What a binder needs to hold a DUF5655 domain-containing protein

The target is a DUF5655 domain-containing protein from Pedobacter quisquiliarum: MTNMVFNDPQLAEFLSRKSAHSKLLLAHLVSAFDEIGEVHVHATKTMVGFRRRRNFAYIIQFGKGFIDFLLPFKEPFEDNLCFRKISQLPGEQTYNHHIRIMAAEDINEEVRFYMQKAYGLAD
The starting binder is a nanobody: QVQLQESGGGLVQAGGSLRLSCAASGSTFRFKRMGWYRQAPGKQRELVAVIAALFMIYADSVKGRFTISRDNAKNTVYLQMDSLRPEDTAVYYCNAKPSYFSPDGYWGQGTQVTVSS

Predicted starting complex, target first:
């Protein structure tokens, strides 16, 4: 339905197989990060990454009606409604905070607060 | 106090072209998201095109025929409409959001585009 045009060929190819709804959700998430600051968006074989000097957020799954993205931090921010789970990498002090976005409204004030925090830490 | 003013609408024959402009006043150029929507008689307002820093979004019905662009120095967004069809007939509205989390964006008054067969 909606056609998103990215200027990065690898990202465009990665997204060619994804649902229109999930690509629209990606557009909303990218727009939200753009409001925070300059960010490089790139595709790997399985994920979309957000980078300043280093990666600070990842989309790990594109579903038919959702995207799942994560924000890695050095401490767990428990008791926050926006995180559907927090997982720790084995042998590291990195906690991946998982957020599911099903609609544009899910990128709310709480989510944006943690997006800004992740962005700031990746300086 | 932010105001959006559309221009460039009019009557054109099918296959023709129009270029819409929307100038924002009363603010600095801080609109992170600008776009064009349209509403035909008896229909709901629909997205036509949106421009952000990293990408543009187009409705399927206009892909390949319409191009959105912006001039940040002039705080102005444009919609180049080529290969126009009668079904493109609508009032075209400019929309601008200062940030993604703003609950309401700003809307222009609209400009009529009429495509005759």
């Amino acid at each position: 339905m909606t056609n998103m045009v990215f200027n990065d060929p690898q990202l465009a190819e990665f997204l060619s197989r994804k649902s229109a709804h999930s690509k629209l959700l990606l557009a909303h998430l990218v727009s939200a990060f753009d409001e925070i600051g300059e960010v490089h968006v790139h595709a790997t074989k399985t994920m979309v990454g957000f980078r300043r000097r280093r990666n600070f957020a990842y989309i790990i799954q594109f579903g038919k009606g959702f995207i799942d993205f994560l924000l890695p931090f050095k401490e767990p921010f428990e008791d926050n409604l926006c995180f559907r789970k927090i997982s720790q990498l084995p042998g590291e002090q990195t906690y991946n905070h998982h957020i599911r976005i099903m609609a544009a409204e899910d990128i709310n004030e709480e989510v944006r607060f943690y997006m800004q925090k992740a962005y700031g830490l990746a300086d | 106090q932010v105001q959006l003013q559309e221009s460039g609408g009019g009557l054109v024959q099918a296959g023709g072209s129009l270029r819409l402009s929307c100038a924002a006043s009363g603010s600095t150029f801080r609109f992170k998201r600008m776009g064009w929507y349209r509403q035909a008689p008896g229909k709901q307002r629909e997205l036509v095109a949106v421009i952000a820093a990293l990408f543009m979004i187009y409705a399927d019905s206009v892909k390949g025929r319409f191009t959105i662009s912006r001039d940040n120095a002039k705080n102005t967004v444009y919609l180049q409409m080529d290969s126009l069809r009668p079904e493109d007939t609508a009032v075209y509205y400019c929309n601008a959001k200062p940030s993604y989390f703003s609950p309401d964006g700003y809307w222009g008054q609209g400009t009529q585009v009429t495509v005759s067969s």
The structures and the binding effects described here are all computed rather than measured, so experiments could tell a different story.

Trial 1. The first replacement is Met56 to Glu, in the binder's second CDR loop. In the parent sequence, Met56 lies along the target's N-terminal stretch, where its backbone hydrogen-bonds with the backbone of the target's Val5. The Glu56 variant is less likely to bind, by the model, and the parent sequence stays as it was. No trustworthy pose comes back, so Glu56 can't be assigned any contacts. The known contact belongs to the backbone, so it doesn't directly explain why a new side chain should matter; a negative charge beside a mostly nonpolar stretch may be part of it.

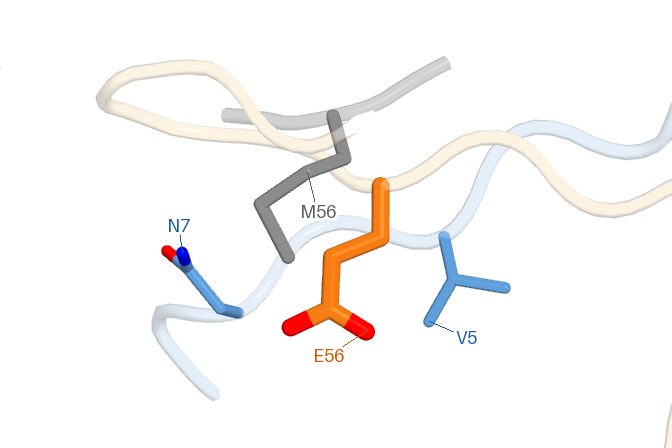
Met56 to Glu, with the target's Val5 and Asn7; the old side chain is gray, the new one orange and the target's residues blue. The close-ups each come from a single predicted structure, whose polar contacts are dashed; the discussion ignores those that don't recur across predictions.

Trial 2. Next comes Phe55 to Met, one position earlier in the same loop. Phe55 sets its aromatic ring against three nonpolar target residues, Met4, Phe6 and Ala27. With Met55 in its place, predicted affinity decreases, and Phe55 is kept. The model is unsure how this variant would sit, so its new contacts remain unknown. Met is also nonpolar, which suggests that greasiness alone is not enough here and that the flat, aromatic ring matters.

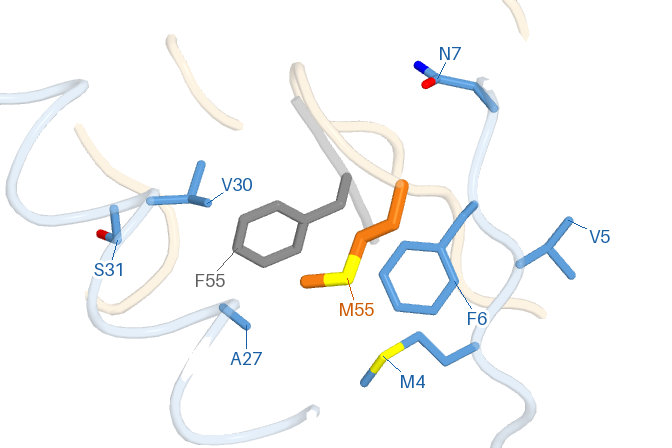
Phe55 to Met, shown with the target's Met4, Val5, Phe6, Asn7, Ala27, Val30 and Ser31.

Trial 3. Tyr58 to Gly takes away an entire side chain near the end of the second CDR loop. Tyr58 has two roles in the parent sequence: its backbone hydrogen-bonds with the backbone of the target's Asn3, and its side chain rests against Val5. The result is a predicted loss, and the replacement is dropped. The variant's pose is too uncertain to read. Gly has no side chain to lay against Val5, and that missing contact is a likely contributor.

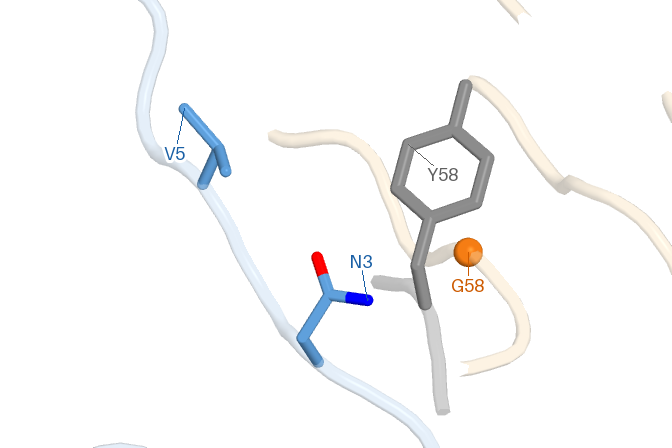
Tyr58 to Gly, shown with the target's Asn3 and Val5.

Trial 4. Phe55 is replaced again, this time by Asp. The parent residue is the same ring against the target's Met4, Phe6 and Ala27, and the newcomer is small and negatively charged. By the model, the Asp55 variant is less likely to bind than the parent sequence, which carries on unchanged. The predicted pose can't be relied on. A charged group is probably a poor partner for three nonpolar neighbors.

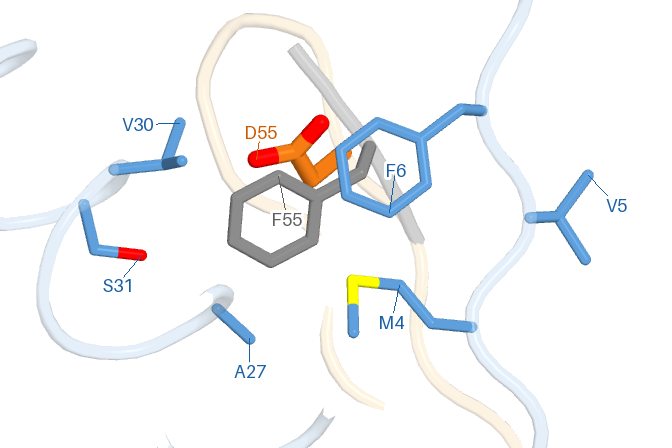
Phe55 to Asp, with the variant laid onto the earlier design's pose, near the target's Met4, Val5, Phe6, Ala27, Val30 and Ser31.

Trial 5. Ala59 to Ser is a small change just past Tyr58. Ala59 sits at the edge of the interface, with only a glancing contact to the target's Asn3. Predicted affinity is essentially unchanged, and Ala59 stays. Ser59 has the same slight contact with Asn3 as Ala59 did. Elsewhere, the binder's Ser99 picks up a hydrogen bond to the target's Glu35, though no predicted gain comes with it. A minor swap at a marginal position plausibly has little to act on.

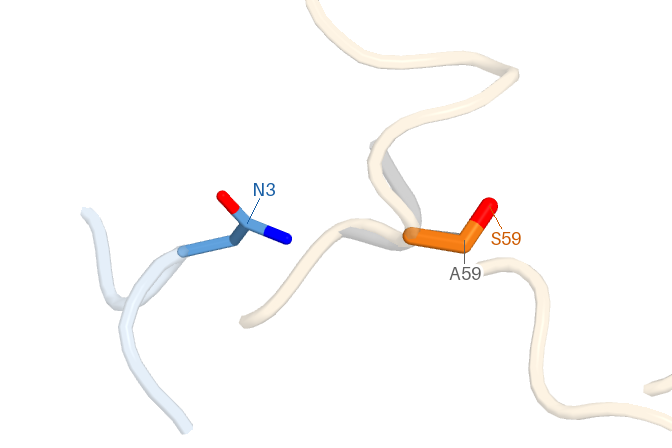
Ala59 to Ser, with the old binder laid onto the new pose, near the target's Asn3.

Trial 6. Tyr100 to Phe moves to the third CDR loop and removes a single hydroxyl group. Tyr100 leans on the target's His28, and its backbone hydrogen-bonds to Glu35. This variant is more likely to bind, by the model, so Phe100 joins the parent sequence. Its visible contacts are fewer, however: Phe100 makes only a light touch on the target's Ser31. The contacts therefore don't account for the gain. Phe is the less polar of the two, which may help, but that is a guess.

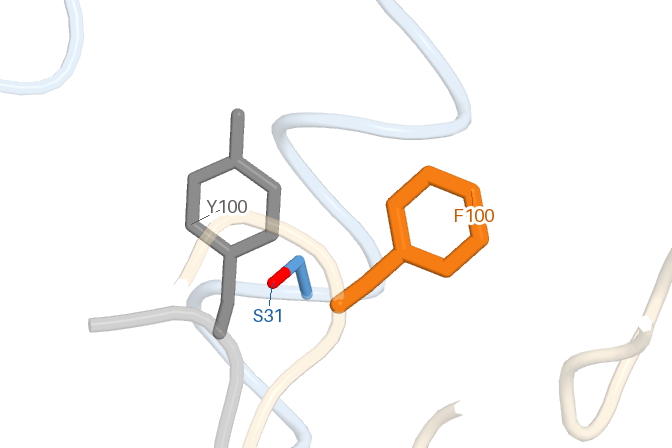
Tyr100 to Phe, with the old binder laid onto the new pose, near the target's Ser31.

Trial 7. Gly105 to Asp falls late in the third CDR loop, at a position with no lasting contact to the target. The replacement adds both a side chain and a negative charge. Predicted affinity decreases, and Gly105 is retained. The model offers no dependable pose for the variant. With no target contact to lose, the interface gives no explanation; an effect on the loop itself is possible but not shown.

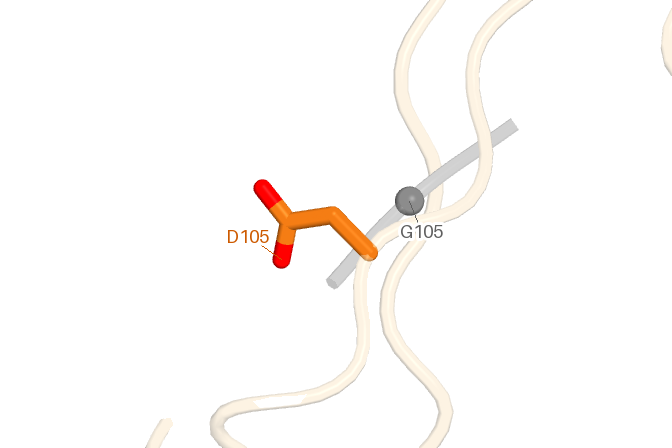
Gly105 to Asp, where no target residue is close enough to be drawn.

Trial 8. Met56 to Leu exchanges one nonpolar side chain for another. As before, the parent residue's recorded contact is the backbone-to-backbone hydrogen bond with the target's Val5. The outcome is a large predicted loss, and Met56 remains. The variant has no pose worth interpreting. Leu brings no charge, so charge cannot be the whole story at this position. Both replacements tried here lose, and the contacts don't say why.

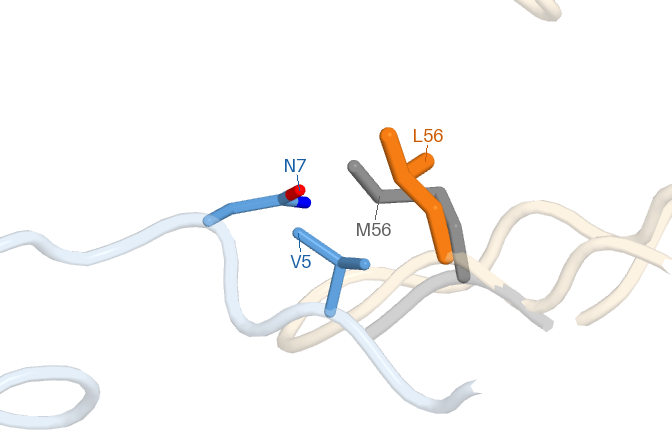
Met56 to Leu, shown with the target's Val5 and Asn7.

Trial 9. Phe101 to Gln replaces an aromatic side chain in the third CDR loop with a polar one. In the current parent sequence, Phe101 packs against the target's Ala27, His28 and Ser31, all on one helix. The Gln101 variant is much less likely to bind, by the model, and is set aside. Where Gln101 would settle is unclear. The likely cost is the ring's nonpolar surface, which Gln cannot replace.

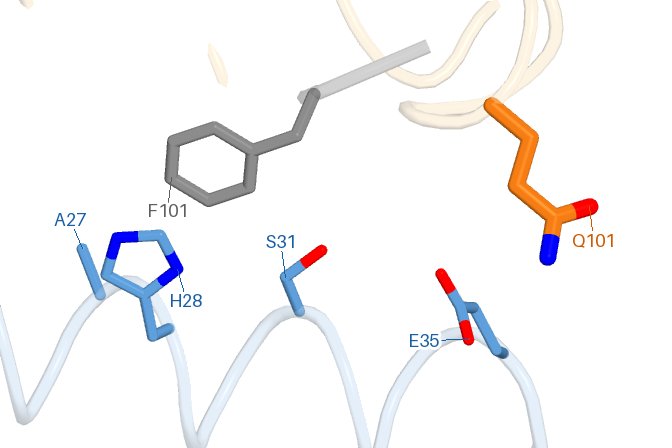
Phe101 to Gln, with the variant laid onto the earlier design's pose, near the target's Ala27, His28, Ser31 and Glu35.

Trial 10. Ile57 to Asn returns to the second CDR loop. Ile57 is a nonpolar residue resting on the target's Met4, and Asn is polar. Predicted affinity drops sharply, so Ile57 stays in the parent sequence. No firm pose emerges for Asn57. A polar side chain is probably a weaker match for Met4 than a nonpolar one.

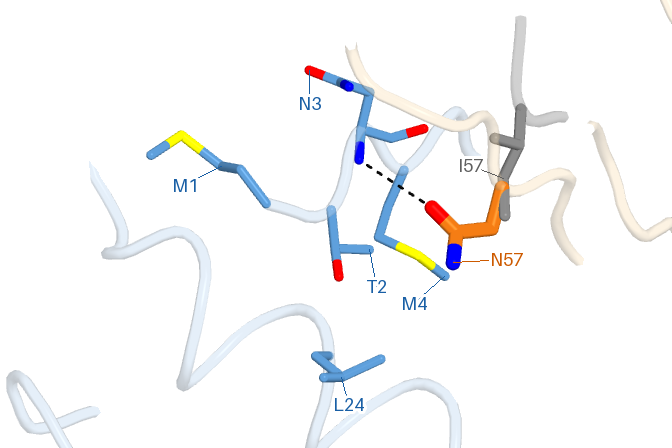
Ile57 to Asn, shown with the target's Met1, Thr2, Asn3, Met4 and Leu24.

Trial 11. Phe55 is tested once more, now against Gln, which is polar but uncharged. The ring still lies against the target's Met4, Phe6 and Ala27. There is a large predicted loss, and Phe55 holds its place. Gln55 can't be placed with confidence. Across Met, Asp and Gln, every replacement lacks an aromatic ring and every one loses, which fits the idea that the ring itself is what this nonpolar patch needs.

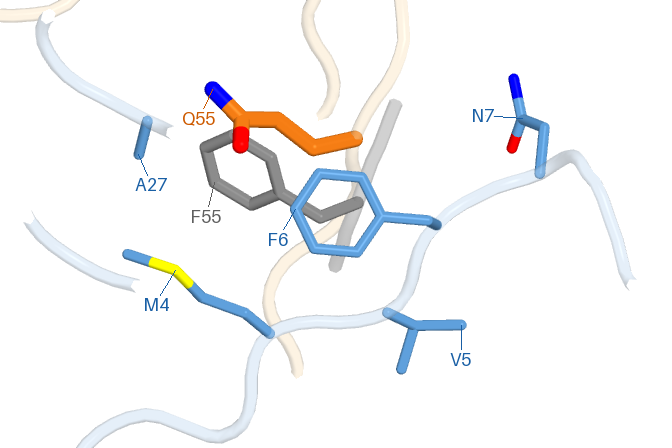
Phe55 to Gln, shown with the target's Met4, Val5, Phe6, Asn7 and Ala27.

Trial 12. Ala53 to Leu enlarges a small nonpolar side chain in the second CDR loop. Ala53 reaches the target through its backbone, which hydrogen-bonds to Asn7. By the model, the variant is about as likely to bind as the parent sequence, and Ala53 is kept. Leu53 preserves the backbone hydrogen bond to Asn7 and adds no new contact of its own, which fits the flat result.

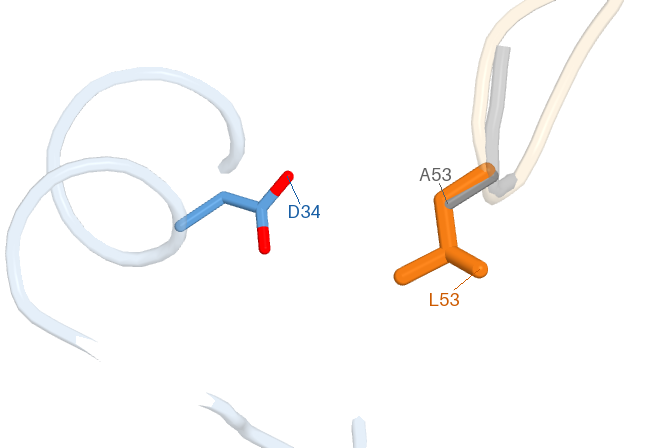
Ala53 to Leu, shown with the target's Asp34.

Trial 13. Phe101 to Arg puts a long, positively charged side chain where the ring meets the target's Ala27, His28 and Ser31. Predicted affinity falls a long way, and Phe101 stays. The model gives no reliable placement for Arg101. Gln and Arg differ in charge, but both are polar and neither is aromatic, so losing the nonpolar ring is the simplest reading that covers both.

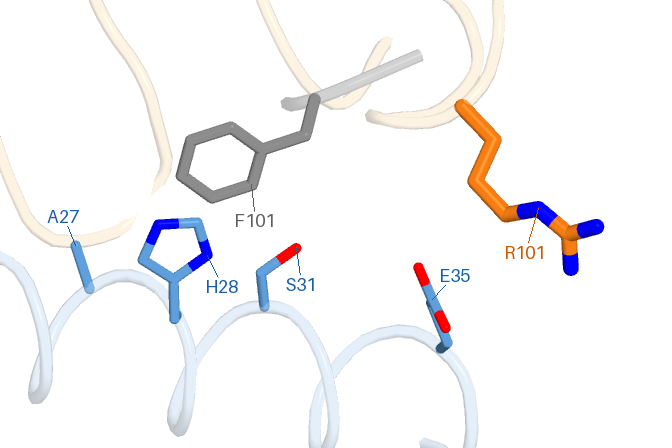
Phe101 to Arg, with the variant laid onto the earlier design's pose, near the target's Ala27, His28, Ser31 and Glu35.

Trial 14. Leu54 to Gly strips the side chain from a residue in the middle of the second CDR loop. Leu54 packs against the target's Val30 and Val41, while its backbone pairs with the backbone of Asn7. The Gly54 variant is less likely to bind, by the model, and is not carried forward. Its pose is too doubtful to describe. Gly cannot supply the nonpolar packing on the two valines, a probable source of the loss.

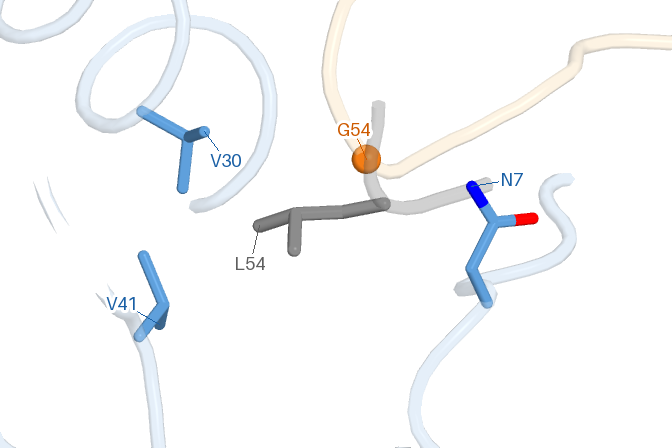
Leu54 to Gly, shown with the target's Asn7, Val30 and Val41.

Trial 15. Ser99 to Val turns a small polar residue of the third CDR loop into a nonpolar one. Ser99 does little in the parent sequence beyond a faint contact with the target's Glu35. Here there is a large predicted gain, and Val99 enters the parent sequence. Val99 now packs against Asp34 and Glu35. Other binder residues gain too: Lys32 forms a salt bridge with Glu38, Ile57 packs on Met1, and Phe101's backbone hydrogen-bonds to Ser31. Val's larger nonpolar surface may explain the new packing, though the gain could owe as much to the changes around it.

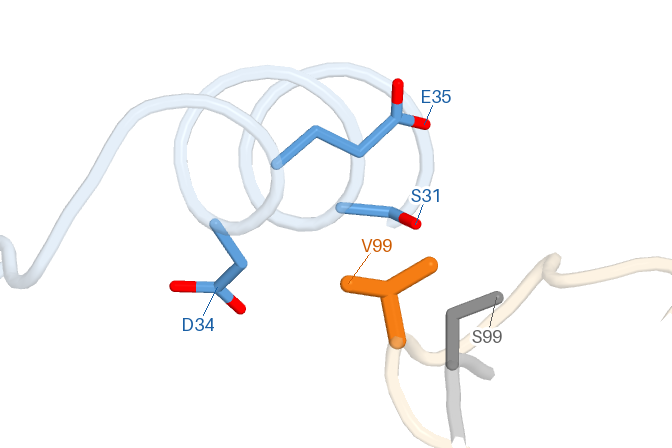
Ser99 to Val, shown with the target's Ser31, Asp34 and Glu35.

Trial 16. Phe100 to Gly tests the residue that arrived in trial 6 by removing its side chain. Phe100 has only a slight contact with the target's Ser31. Even so, the variant is much less likely to bind, by the model, and Phe100 stays. No credible pose is available for Gly100. So small a contact doesn't explain so large a loss; Gly's greater flexibility might disturb the loop, but the model doesn't show this.

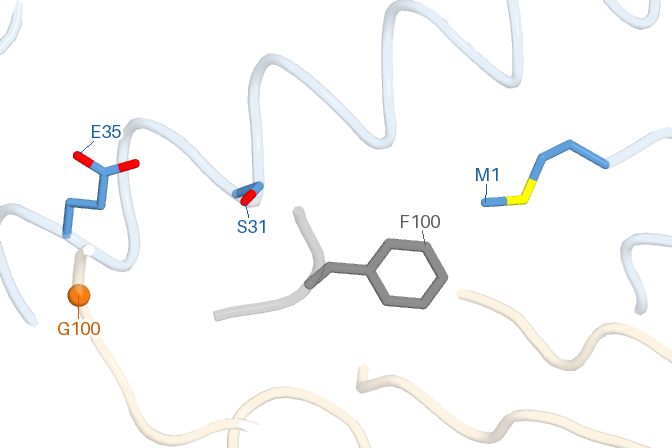
Phe100 to Gly, with the variant laid onto the earlier design's pose, near the target's Met1, Ser31 and Glu35.

Trial 17. Ala53 to His revisits the position where Leu was tried. Ala53 contributes its backbone hydrogen bond to the target's Asn7 and little else. Predicted affinity increases, and His53 becomes part of the parent sequence. The bond to Asn7 survives, and the new side chain packs on Val30, Asp34 and Val39, with hydrogen bonds to Asp34 and to the backbone of Val39. Leu54 also gains packing on Phe6, and Met56 on Asn7. In exchange, Ile57 loses Met4, Tyr58 loses Val5 and Phe101 loses Leu24. A polar side chain able to hydrogen-bond with acidic Asp34 is a plausible advantage that Leu lacked.

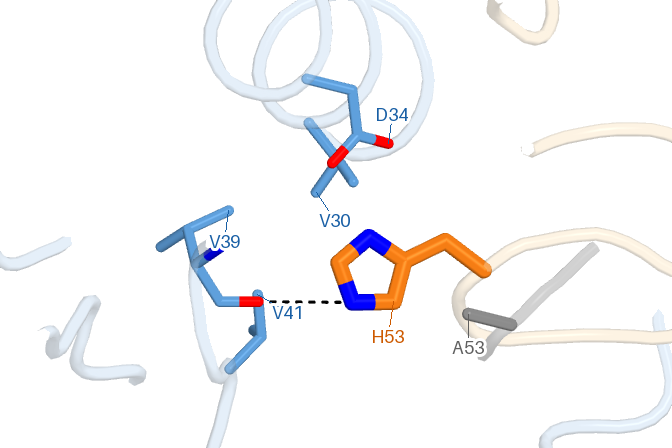
Ala53 to His, shown with the target's Val30, Asp34, Val39 and Val41.

Trial 18. Leu54 to Asp places a negative charge where Leu54 now packs on the target's Phe6, Leu11, Val30 and Val41, with its backbone hydrogen-bonded to Asn7. The model predicts a large loss, and Leu54 remains. This time the pose can be read. Asp54 keeps backbone pairing with Asn7 but packs only on Val30. Nearby, His53 loses its packing on Val30 and its hydrogen bond to Asp34, and Lys32's salt bridge shifts from Glu38 to Asp34. New contacts from Tyr58 and Lys63 to Asn3 don't make up for this. Charge among nonpolar residues is the likely problem.

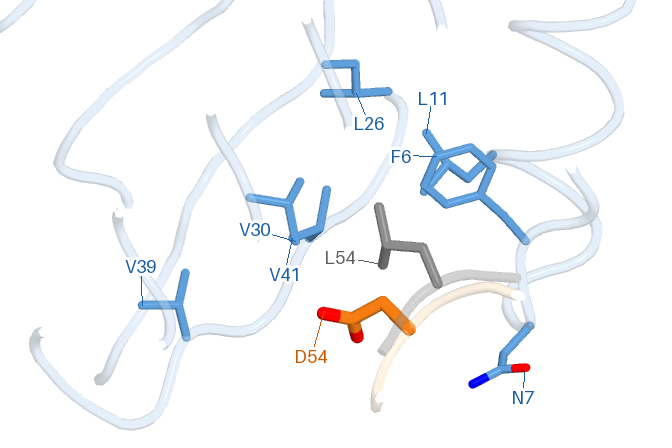
Leu54 to Asp, shown with the target's Phe6, Asn7, Leu11, Leu26, Val30, Val39 and Val41.

Trial 19. His53 to Tyr swaps one ring-bearing polar side chain for a larger one. His53 packs on the target's Val30, Asp34 and Val39 and hydrogen-bonds to Asp34 and to the backbone of Val39, besides its own backbone bond to Asn7. Tyr53 is much less likely to bind, by the model, and His53 is kept. Only the backbone bond to Asn7 remains. Met56 also loses Asn7 and Phe100 loses Met1, while Ile57 regains Met4, Lys63 reaches Asn3 and Phe101 reaches Leu24. The bulkier Tyr seems unable to stand in for His53's side-chain contacts.

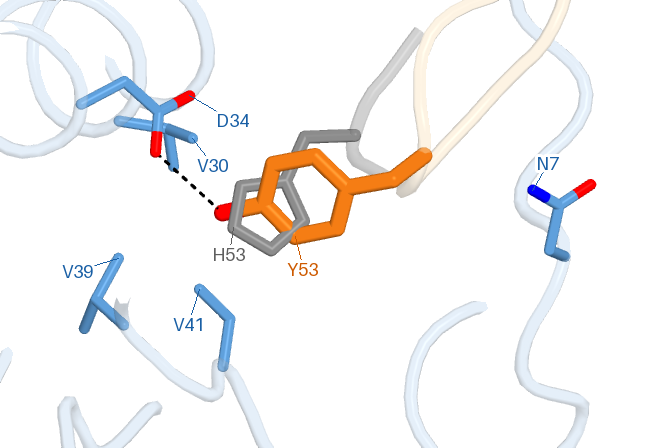
His53 to Tyr, shown with the target's Asn7, Val30, Asp34, Val39 and Val41.

The best design overall is therefore the parent sequence after trial 17, with Tyr100 to Phe, Ser99 to Val and Ala53 to His. Its predicted affinity is far above that of the starting nanobody, and the model is confident in its interface.
The final sequence: QVQLQESGGGLVQAGGSLRLSCAASGSTFRFKRMGWYRQAPGKQRELVAVIAHLFMIYADSVKGRFTISRDNAKNTVYLQMDSLRPEDTAVYYCNAKPVFFSPDGYWGQGTQVTVSS

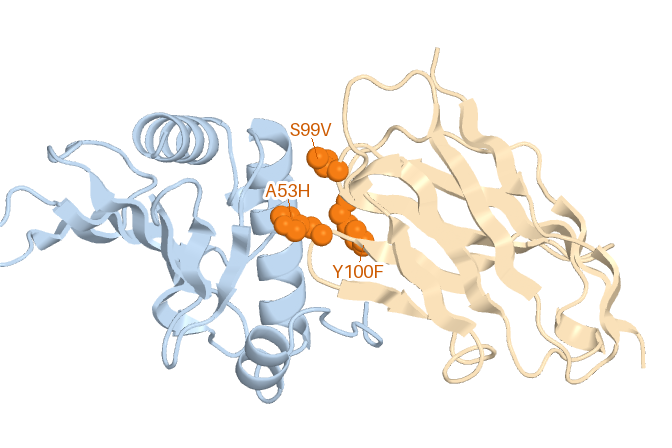
The whole final complex, with the target in pale blue, the binder in pale orange, and the side chains that differ from the start as orange spheres.

What this target wants from a binder

The predictions favor a nonpolar second CDR loop laid along the target's N-terminal stretch and the helix residues beside it. Position 55 wants an aromatic ring against Met4, Phe6 and Ala27; Met, Asp and Gln all fall short. Position 54 wants a nonpolar side chain such as Leu, since both Gly and Asp lose. Ile suits position 57 better than Asn. Met is best of the three residues seen at position 56, for reasons the contacts leave open. Tyr is favored over Gly at 58, although its packing on Val5 disappears in the final design, so that contact may not be essential.

Position 53 rewards a side chain that can hydrogen-bond near Asp34 and Val39. His does so, while Leu adds nothing to Ala, and Tyr loses His's contacts.

In the third CDR loop, the predictions favor Phe at 101, against Ala27, His28 and Ser31, and Val at 99, beside Asp34 and Glu35. Phe is also favored at 100, over both Tyr and Gly, though its contacts explain little of that. Lys32, never varied here, forms a salt bridge with Glu38 in the final design and looks worth keeping.

What to avoid is fairly consistent: charged or polar side chains facing the nonpolar patch, loss of side chains at 54, 58 and 100, and Asp at 105, even though that position doesn't touch the target.